# Fitting an antibody to a strand surface of a Steinernema protein

A β-strand surface poses a mixed chemical problem. At this site, a tryptophan and several aliphatic side chains lay among acids, bases and amides, so a binder had to cover nonpolar patches without burying unpaired charges. The target was a lipocalin/cytosolic fatty-acid binding domain-containing protein from Steinernema, possibly just one domain of it, and the binder was an antibody Fv. Every structure and every verdict on binding came from prediction, not experiment.

Target sequence: MSTLQLLLLAALFSFAASCDVNVTFVAMTAKPVFFQMKSFDGSLSKLYHFEKNQQEQKLRLTGKNCGMHTTEVSTYKDVDGKKGPLVKHSISILEGSGTITYWVVDDLRALMVARVGVMCALDCGGRG

Starting Fv: VH: QVQLLQSGAELVRPGSSVKISCKASGYTFTDSDLHWVKQRPGQGLEWIGQIVLELGLAHYNGNFRDKATLTADKSSSTAYMHLSSLTSEDSAVYFCARLSDRRRSLDYWGQGTLVTVSA VL: DIQMTQSPASLSVSVGETVTITCRASENLYSGAIWYQQKQGKSPQLLVYAANKLYDGVPSRFSGSGSGTQYSLKINSLQSEDFGSYYCQHMGTSPPTFGAGTKLEIK

Backbone model:
């Protein structure tokens, strides 16, 4: 079996993996904020809204080969109850199945603070 | 060696408050989150909340949001839990515990602080 | 909140026996189950993390297993120092929750 054949087989096994990523956002600010995720399949979540400290929102990202694409988080100012200007745009590469927690803090950034069962590259909140 | 040393037992009256300390040593204080856990006599464990020392922010179990306040003093490597408006339901042993982020589990625990609320 | 249903609540056994304690989660834990041992009057001590990984210094007679919503802690050839209470836990979402505990008593 050639080196090229081994590399092609390894790549095919990577492409077969299922992904099930359960995301929780927690408001760690009393400031109102809108946020949205772009999933690794390119789809956009609904626009979520925090208005009170300690509020939570959950969403679930499913598919295959999530490590081949980016997952994105965008936060926006609240202007009279409507989506305003972009504050922060974060990009991660996620692989596997498990849970992720983001905290939205006073400067309206979404920081990744916890992961179980999901591997992450790029913007992972400085946590391993 | 990692150590979490908690303040001593408290005997207090209903309606009062108490502040429990948890002094950390043997590691860089801000590198790990601290969690607080309640254990009533003969009963199991209940999570109260966590403080992410890197951010100075605390997140609470909804059952404790109006009961507990978590703070820390980075200069003394000490975390605190303030319990307000005490009732007999607050009589328990309270633990602080260090999060191992790599293991996503509580790897070192304080010795516990007994709080007894008695008229 | 994820409910952690632990069984049995208590178990009376002899030294040398093999015991299994189970924990069922109301939601998938993604192999994130944690097990603690608490001896009477002491703090909990970490035994197992990530469902099946032994914490440093834990004897090999302890093992964890499971995935999804079903997890187990097994103690082979039970020793006298193993009596006490055992708790499962998750930390995947907030709030982290514990099982109600299993008290392991000498027969």
């Amino acid at each position: 079996m050639s080196t090229l054949q081994l590399l092609l087989l390894a790549a095919l096994f990577s492409f077969a993996a299922s992904c099930d990523v359960n995301v929780t956002f927690v408001a760690m600010t009393a400031k109102p904020v809108f946020f949205q995720m772009k999933s690794f399949d390119g789809s956009l979540s609904k626009l979520y809204h925090f208005e009170k400290n300690q509020q939570e929102q959950k969403l679930r990202l499913t598919g295959k080969n999530c490590g081949m694409h980016t997952t994105e988080v965008s936060t926006y100012k609240d202007v009279d109850g409507k989506k305003g200007p972009l504050v922060k745009h974060s990009i991660s590469i996620l692989e596997g199945s498990g849970t992720i927690t983001y905290w939205v803090v006073d400067d309206l950034r979404a920081l990744m603070v916890a992961r179980v069962g999901v591997m992450c590259a790029l913007d992972c909140g400085g946590r391993g | 060696q990692v150590q979490l040393l908690q303040s001593g037992a408290e005997l207090v009256r209903p309606g009062s408050s108490v502040k429990i300390s948890c002094k950390a040593s043997g590691y860089t204080f801000t590198d790990s989150d601290l969690h607080w856990v309640k254990q009533r006599p003969g009963q199991g464990l209940e999570w109260i909340g966590q403080i992410v020392l890197e951010l100075g922010l605390a997140h609470y179990n909804g059952n404790f949001r109006d009961k507990a306040t978590l703070t820390a003093d980075k200069s003394s490597s000490t975390a605190y839990m303030h319990l307000s408006s005490l009732t007999s339901e607050d009589s328990a042993v309270y633990f602080c515990a260090r999060l191992s982020d790599r293991r996503r589990s509580l790897d070192y625990w304080g010795q516990g602080t007994l709080v007894t609320v008695s008229a | 909140d994820i409910q952690m249903t632990q069984s049995p609540a208590s178990l009376s056994v002899s030294v040398g026996e093999t015991v299994t304690i189970t924990c069922r989660a109301s939601e998938n834990l993604y192999s994130g189950a944690i097990w603690y041992q608490q001896k009477q009057g002491k703090s909990p001590q970490l035994l197992v993390y990530a469902a099946n990984k032994l914490y440093d210094g834990v004897p090999s007679r302890f093992s964890g297993s499971g995935s999804g919503t079903q997890y187990s802690l097994k103690i082979n050839s039970l020793q006298s120092e193993d009596f006490g209470s055992y708790y499962c836990q998750h930390m995947g979402t907030s709030p982290p929750t514990f099982g109600a505990g299993t008290k392991l008593e000498i027969k």

Numbering runs sequentially along each chain. Binder residues are labelled VH or VL, and unlabelled residues belong to the target.

In the starting model, VH Q50, V52, L55, L57 and H59, all in CDR-H2, gathered around target W103. VH D33, E54 and D101 formed salt bridges with target R127. VL Y30 in CDR-L1 hydrogen-bonded to target D20 and N22, while VL G92 and T93 in CDR-L3 met target T99. This design was the first lead.

## VH L53P, VH R102E and VL G92F

This candidate ranked far lower than the current lead, and no reliable pose emerged. Neither VH position had touched the target consistently, whereas the VL G92 backbone had hydrogen-bonded to T99. Phenylalanine might have crowded that contact, but a proline in CDR-H2 or a charge reversal in CDR-H3 could also have disturbed a loop.

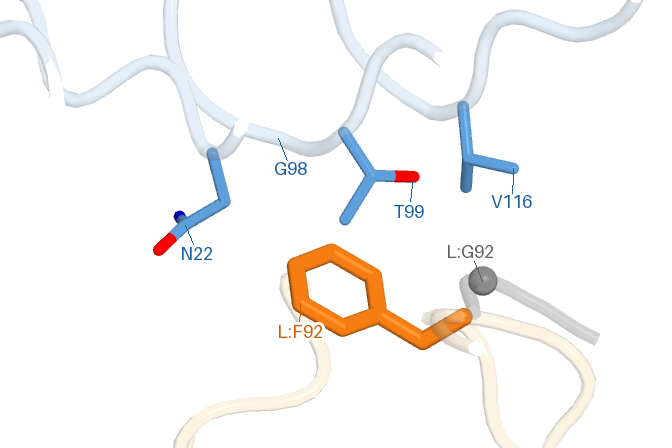
VL G92F near target N22, G98, T99 and V116, with the old side chain gray, the new one orange and target residues blue. Each close-up shows one of several predicted models, with close polar atoms joined by dashes; the text goes by what most predictions agree on, which may be fewer bonds.

## VH L55W, VH H59L and VL Y30S

The calculation strongly disfavored these changes and could not place the antibody with confidence. VH L55 had rested on W103 and L111, while VH H59 had covered V26, M28 and W103 and hydrogen-bonded to E56. Leucine could not supply that bond, and serine lacked the reach of VL Y30, so several contacts were at risk together.

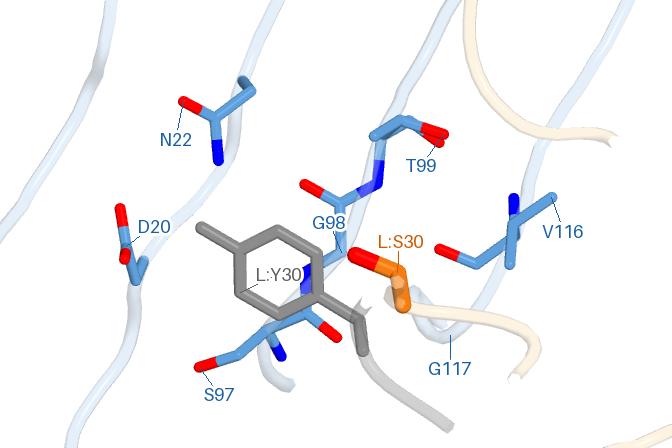
VL Y30S overlaid on the earlier pose, near target D20, N22 and S97 to T99.

## VH V52Y, VH A58N and VL Y30S

With these changes the design underperformed badly in silico, leaving the pose uncertain. Tyrosine may have been too bulky where VH V52 met W103. VH A58 had bonded to Q54 through its backbone, which asparagine could in principle still do. Serine at VL 30 removed the ring that had lain along S97 to T99.

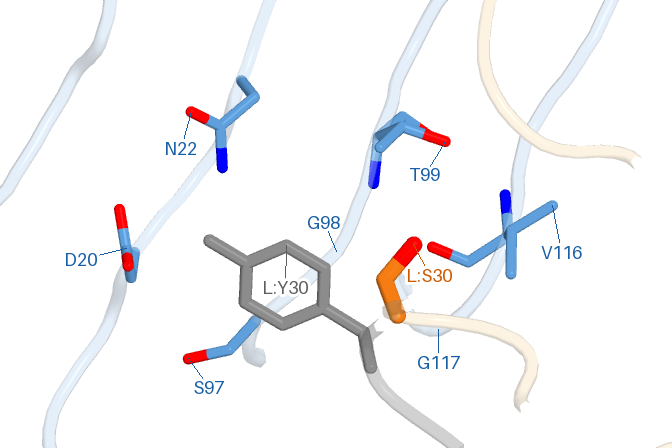
VL Y30S overlaid on the earlier pose, beside target D20, N22, G98 and T99.

## VH R104Q, VL Y30K and VL G92A

Predicted binding was much weaker, with no dependable model of the complex. VH R104 in CDR-H3 had lain against A114 and V116, close to the like charge of R127. Glutamine would remove that repulsion, and lysine at VL 30 might pair with D20, so the old contacts offered no clear explanation.

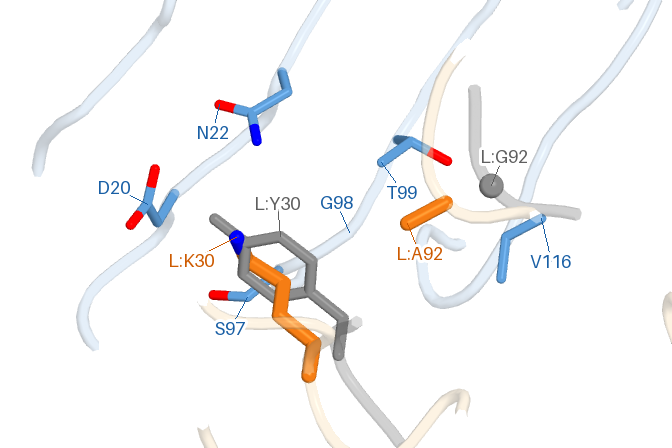
VL Y30K and G92A near target D20, N22, T99 and V116.

## VH L55G, VH R104H and VL G92Q

The modelled interaction became far weaker, and the antibody docked differently. VH G55, with no side chain to cover W103 and L111, only grazed R60. VH H104 retained A114 but not V116, and the backbone of VL Q92 paired with R115 instead of T99. Losing the leucine's nonpolar surface may have helped unseat the pose.

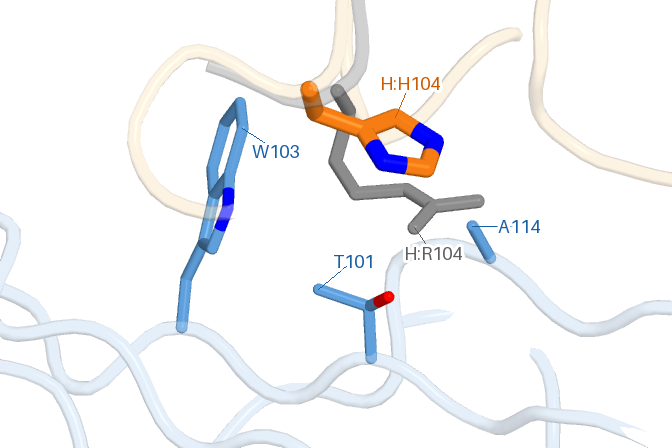
VH R104H near target T101, W103 and A114, with the old binder overlaid on the new pose.

## VH L55S, VL L29M and VL Y30I

This combination ranked far below the current lead and adopted another pose. VH S55 left the W103 patch and brushed D20, N22 and R60. VL I30, unable to make the tyrosine's hydrogen bonds, settled against V113 and G125, while VL M29 lost the leucine's faint contact with V116. Exchanging polar and nonpolar character at two contact positions plausibly encouraged the move.

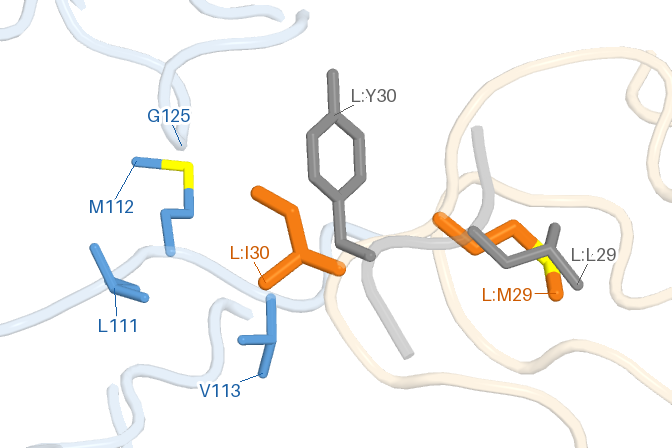
VL Y30I and L29M near target L111, M112, V113 and G125, with the old binder overlaid on the new pose.

## VH V52A, VL G32Q and VL T93D

The candidate outperformed the current lead in silico. VH A52 still touched W103, and VL Q32 lay against V116, which glycine had hardly reached. VL D93 traded the threonine's contact with T99 for a hydrogen bond to T24 and a salt bridge with K58.

Nearby, VH Y60 and VL S94 gained backbone hydrogen bonds to Q54 and K58, respectively. VH L55 lost L111, VH R104 lost A114, and VH D101 lost its salt bridge with R127. The gains apparently outweighed the losses, although no single change could be credited. All three were carried forward in the new lead.

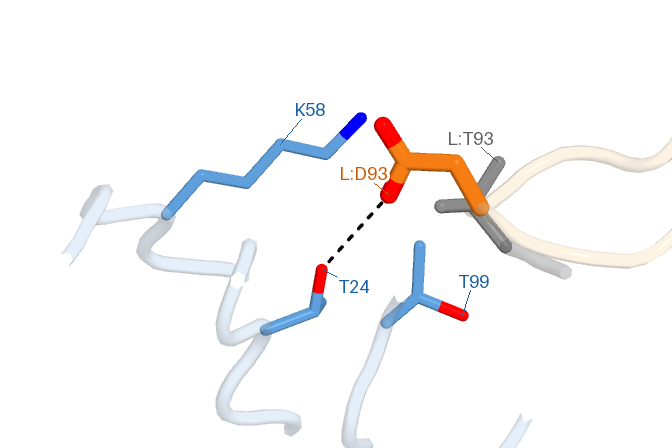
VL T93D with target T24, K58 and T99.

## VH D33E, VH R104I and VL S94G

These changes were heavily disfavored by the calculation, which settled on no convincing pose. Glutamate kept the charge of VH D33 in CDR-H1 but lengthened the side chain paired with R127. Isoleucine put a branched group where VH R104 had met V116. Glycine removed the VL S94 hydroxyl that had bonded to E56, and may have loosened CDR-L3.

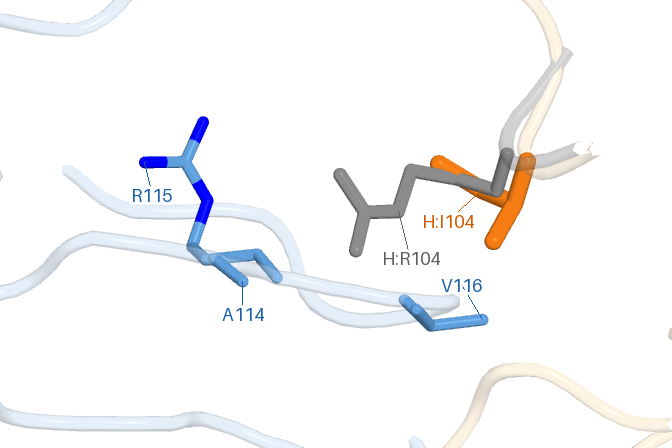
VH R104I overlaid on the earlier pose, near target A114, R115 and V116.

## VH S100N, VL G92A and VL D93T

The ranking stayed about the same, so the current lead was retained. VH 100 made no lasting contact with either side chain, and VL A92 preserved the backbone bond to T99. VL T93 only skimmed T24 and K58, and VL S94 lost its bond to K58. VL Y30 gained packing against T99 but lost it against D20. The K58 salt bridge therefore seemed dispensable here, unless other changes compensated.

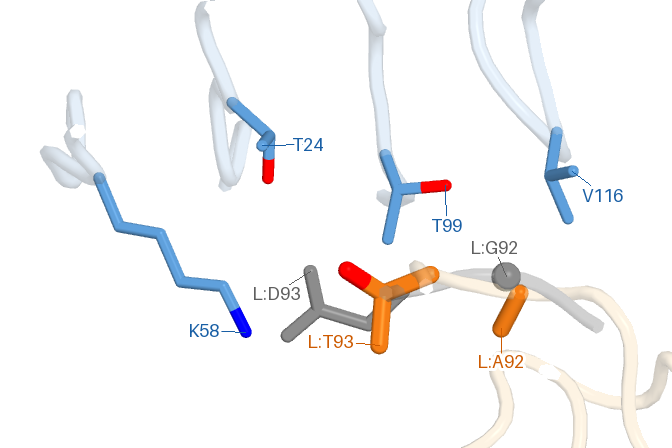
VL D93T and G92A near target T24, K58, T99 and V116.

## VH L57H, VL Y30H and VL G92R

This candidate was predicted to bind much more weakly, and its placement was unresolved. Histidine brought polarity to where VH L57 had covered M28 and W103, and offered less reach than VL Y30 toward D20 and N22. Arginine added bulk and charge beside the T99 backbone contact. Any of these could have contributed.

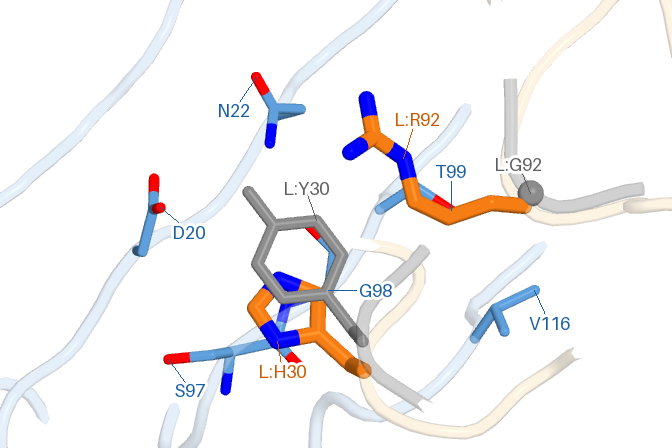
VL Y30H and G92R overlaid on the earlier pose, near target D20, N22, T99 and V116.

## VH L55W, VH L57F and VL D93G

The design fell far down the ranking and yielded no trustworthy pose. Both leucines had touched W103, and two aromatic replacements may have overfilled that space despite being nonpolar. Glycine at VL 93 removed the bonds to T24 and K58, but threonine had given those up without an overall penalty, pointing toward crowding or loop flexibility.

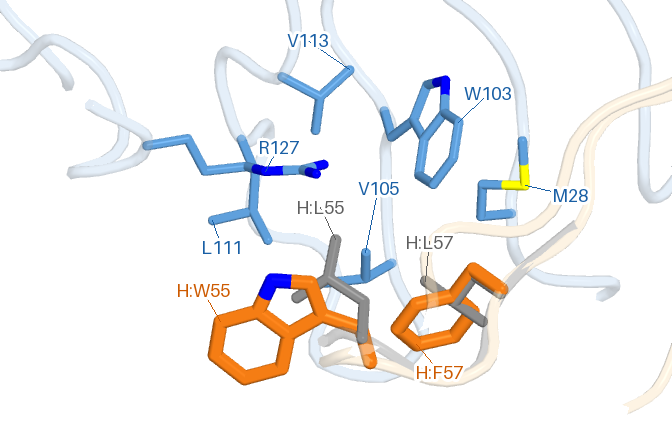
VH L55W and L57F overlaid on the earlier pose, near target M28, W103, V105 and L111.

## VH R104Q, VL Y30K, VL M91N and VL G92A

The modelled interaction grew stronger with this set. VL K30 formed a salt bridge with D20 while keeping the tyrosine's hydrogen bond to N22 and its packing against D20, S97 and G98, though it sat near positively charged R60. VH Q104 maintained the V116 contact, VL N91 barely reached V116, like the methionine before it, and VL A92 still bonded to T99. VL D93 gained packing against K58 but lost its bond to T24.

Three of these changes had fared very poorly together on the starting design. The difference could have come from VL M91N, from the changes adopted in between, or from both. All four entered the current lead.

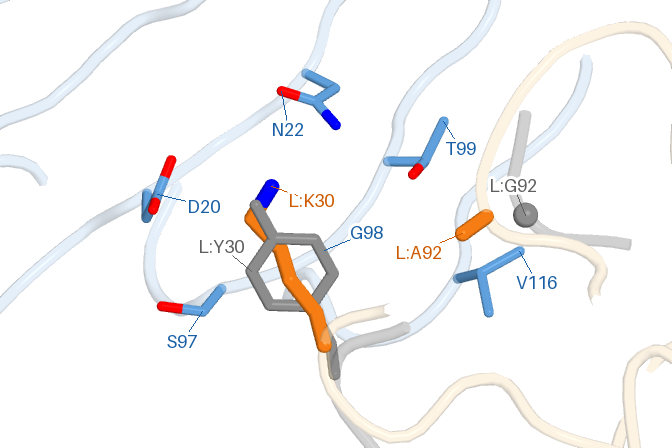
VL Y30K and G92A with target D20, N22, S97, G98 and T99.

## VH D33R, VH H59N, VL D93P and VL S94G

In silico, this candidate underperformed by a wide margin and took a different pose. VH R33 could not pair with R127 and instead bonded to the backbone of M112 and G125. VH N59 kept W103 but lost V26, M28 and E56. VL P93 moved from K58 toward T24, T101 and W103, and VL G94 gave up its bonds to E56 and K58. Disrupting polar contacts in both chains probably allowed the shift.

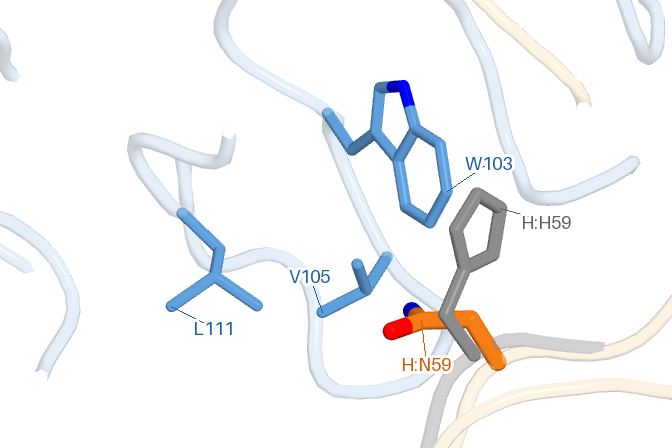
VH H59N near target W103, V105 and L111, with the old binder overlaid on the new pose.

## VH A52G, VH E54F and VH L57D

Computed binding weakened sharply, and no pose could be assigned reliably. Glycine removed the methyl group touching W103, while phenylalanine replaced an acid that by then only grazed R127. Aspartate put a charge where VH L57 had covered nonpolar M28 and W103, a likely cost because charged groups resist leaving water.

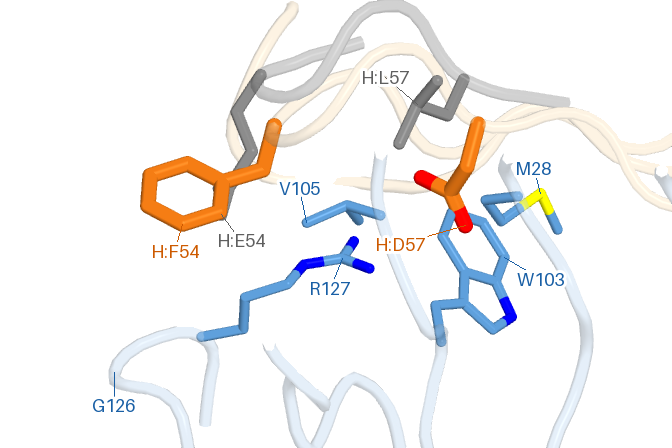
VH L57D and E54F overlaid on the earlier pose, near target M28, W103, V105 and R127.

## VH A52S, VH L55I, VL Q32N and VL S94D

The calculation ranked this variant far lower and repositioned the antibody. VH S52 and I55 both left W103, the latter meeting G125. VL N32 bonded to the backbone of S97 instead of V116. VL D94 lay loosely by T99 and T101, perhaps repelled by E56, the serine's former partner.

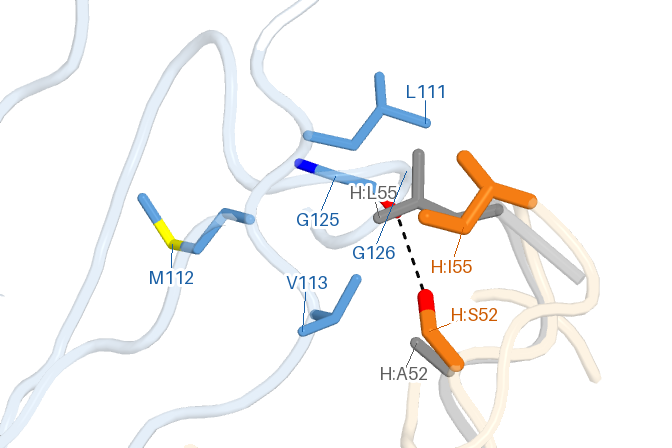
VH L55I and A52S near target L111, V113, G125 and G126, with the old binder overlaid on the new pose.

## VH A52L, VH D101E and VL K30R

The result was a much weaker predicted interaction. VH L52 reached V113 as well as W103, and VH E101 gained a salt bridge with R127. However, VH L55 lost W103, VL D93 lost its packing against K58, and VL S94 lost its bond to E56. VL R30 kept the D20 salt bridge, still near R60, but not the N22 bond. The larger side chains may have gained local contacts at their neighbours' expense.

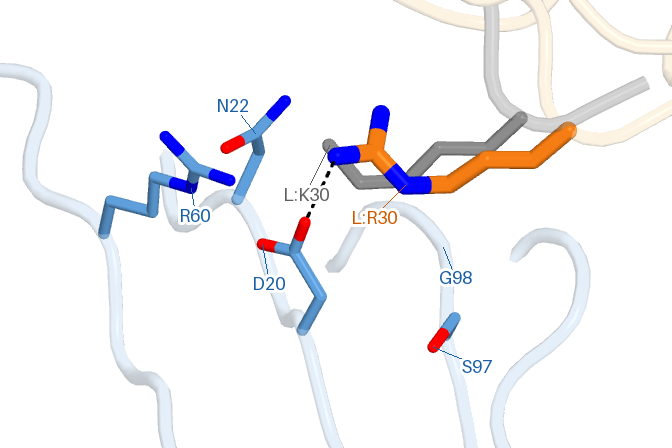
VL K30R with target D20, N22, R60, S97 and G98.

## VH E54D, VH D101E and VH R103T

This candidate was predicted to bind more tightly than the current lead. VH D54 formed a salt bridge with R127, which the longer glutamate had only brushed. VH E101 remained marginal to R127, and VH 103 had no consistent contact before or after. Better acid placement was a plausible cause, though removing an arginine might also have eased the approach to R127. All three changes were kept.

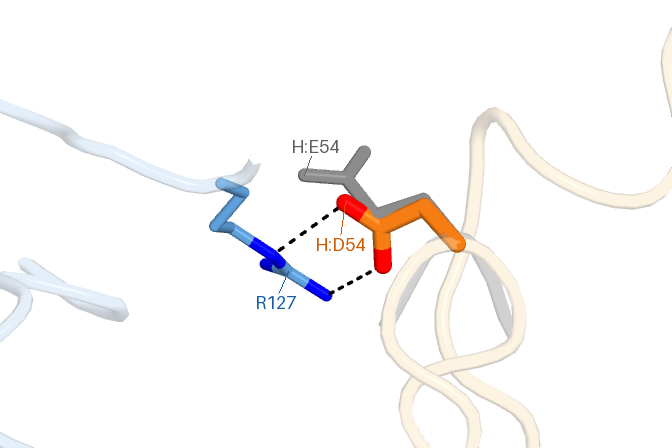
VH E54D with target R127.

## What the predictions favored at this site

That last candidate was the best overall, ranking far above the start with a confidently modelled interface.

Final Fv: VH: QVQLLQSGAELVRPGSSVKISCKASGYTFTDSDLHWVKQRPGQGLEWIGQIALDLGLAHYNGNFRDKATLTADKSSSTAYMHLSSLTSEDSAVYFCARLSERTQSLDYWGQGTLVTVSA VL: DIQMTQSPASLSVSVGETVTITCRASENLKSQAIWYQQKQGKSPQLLVYAANKLYDGVPSRFSGSGSGTQYSLKINSLQSEDFGSYYCQHNADSPPTFGAGTKLEIK

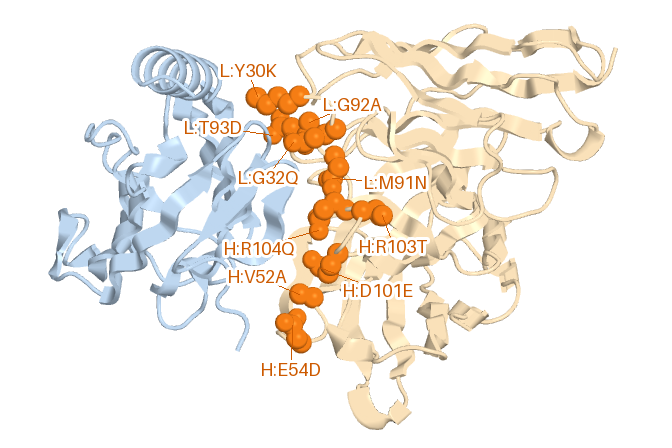
The final complex, with the target pale blue, the binder pale orange and side chains that differ from the start as orange spheres.

Because changes always came in groups, these preferences were inferences. Around target W103 and M28, the predictions favored a compact, largely nonpolar surface: alanine at VH 52, leucines at VH 55 and 57, and glutamine at VH 50. Histidine at VH 59 added both packing and a hydrogen bond to E56.

Around that patch, they favored aspartates at VH 33 and 54 for R127, and lysine at VL 30 for D20 and N22. Glutamines at VH 104 and VL 32 covered V116. Glycine or alanine at VL 92 preserved the backbone bond to T99, and serine at VL 94 bonded to E56 and K58. Aspartate at VL 93 paired with K58 but appeared less essential, while VH A58, Y60 and R65 met Q54.

The calculations disfavored combinations that enlarged VH 52, replaced either leucine at VH 55 or 57, put bulk at VL 92, or altered VH D33, VH H59 or VL S94. Overall, they favored snug coverage of W103, bordered by complementary charges on side chains of suitable length.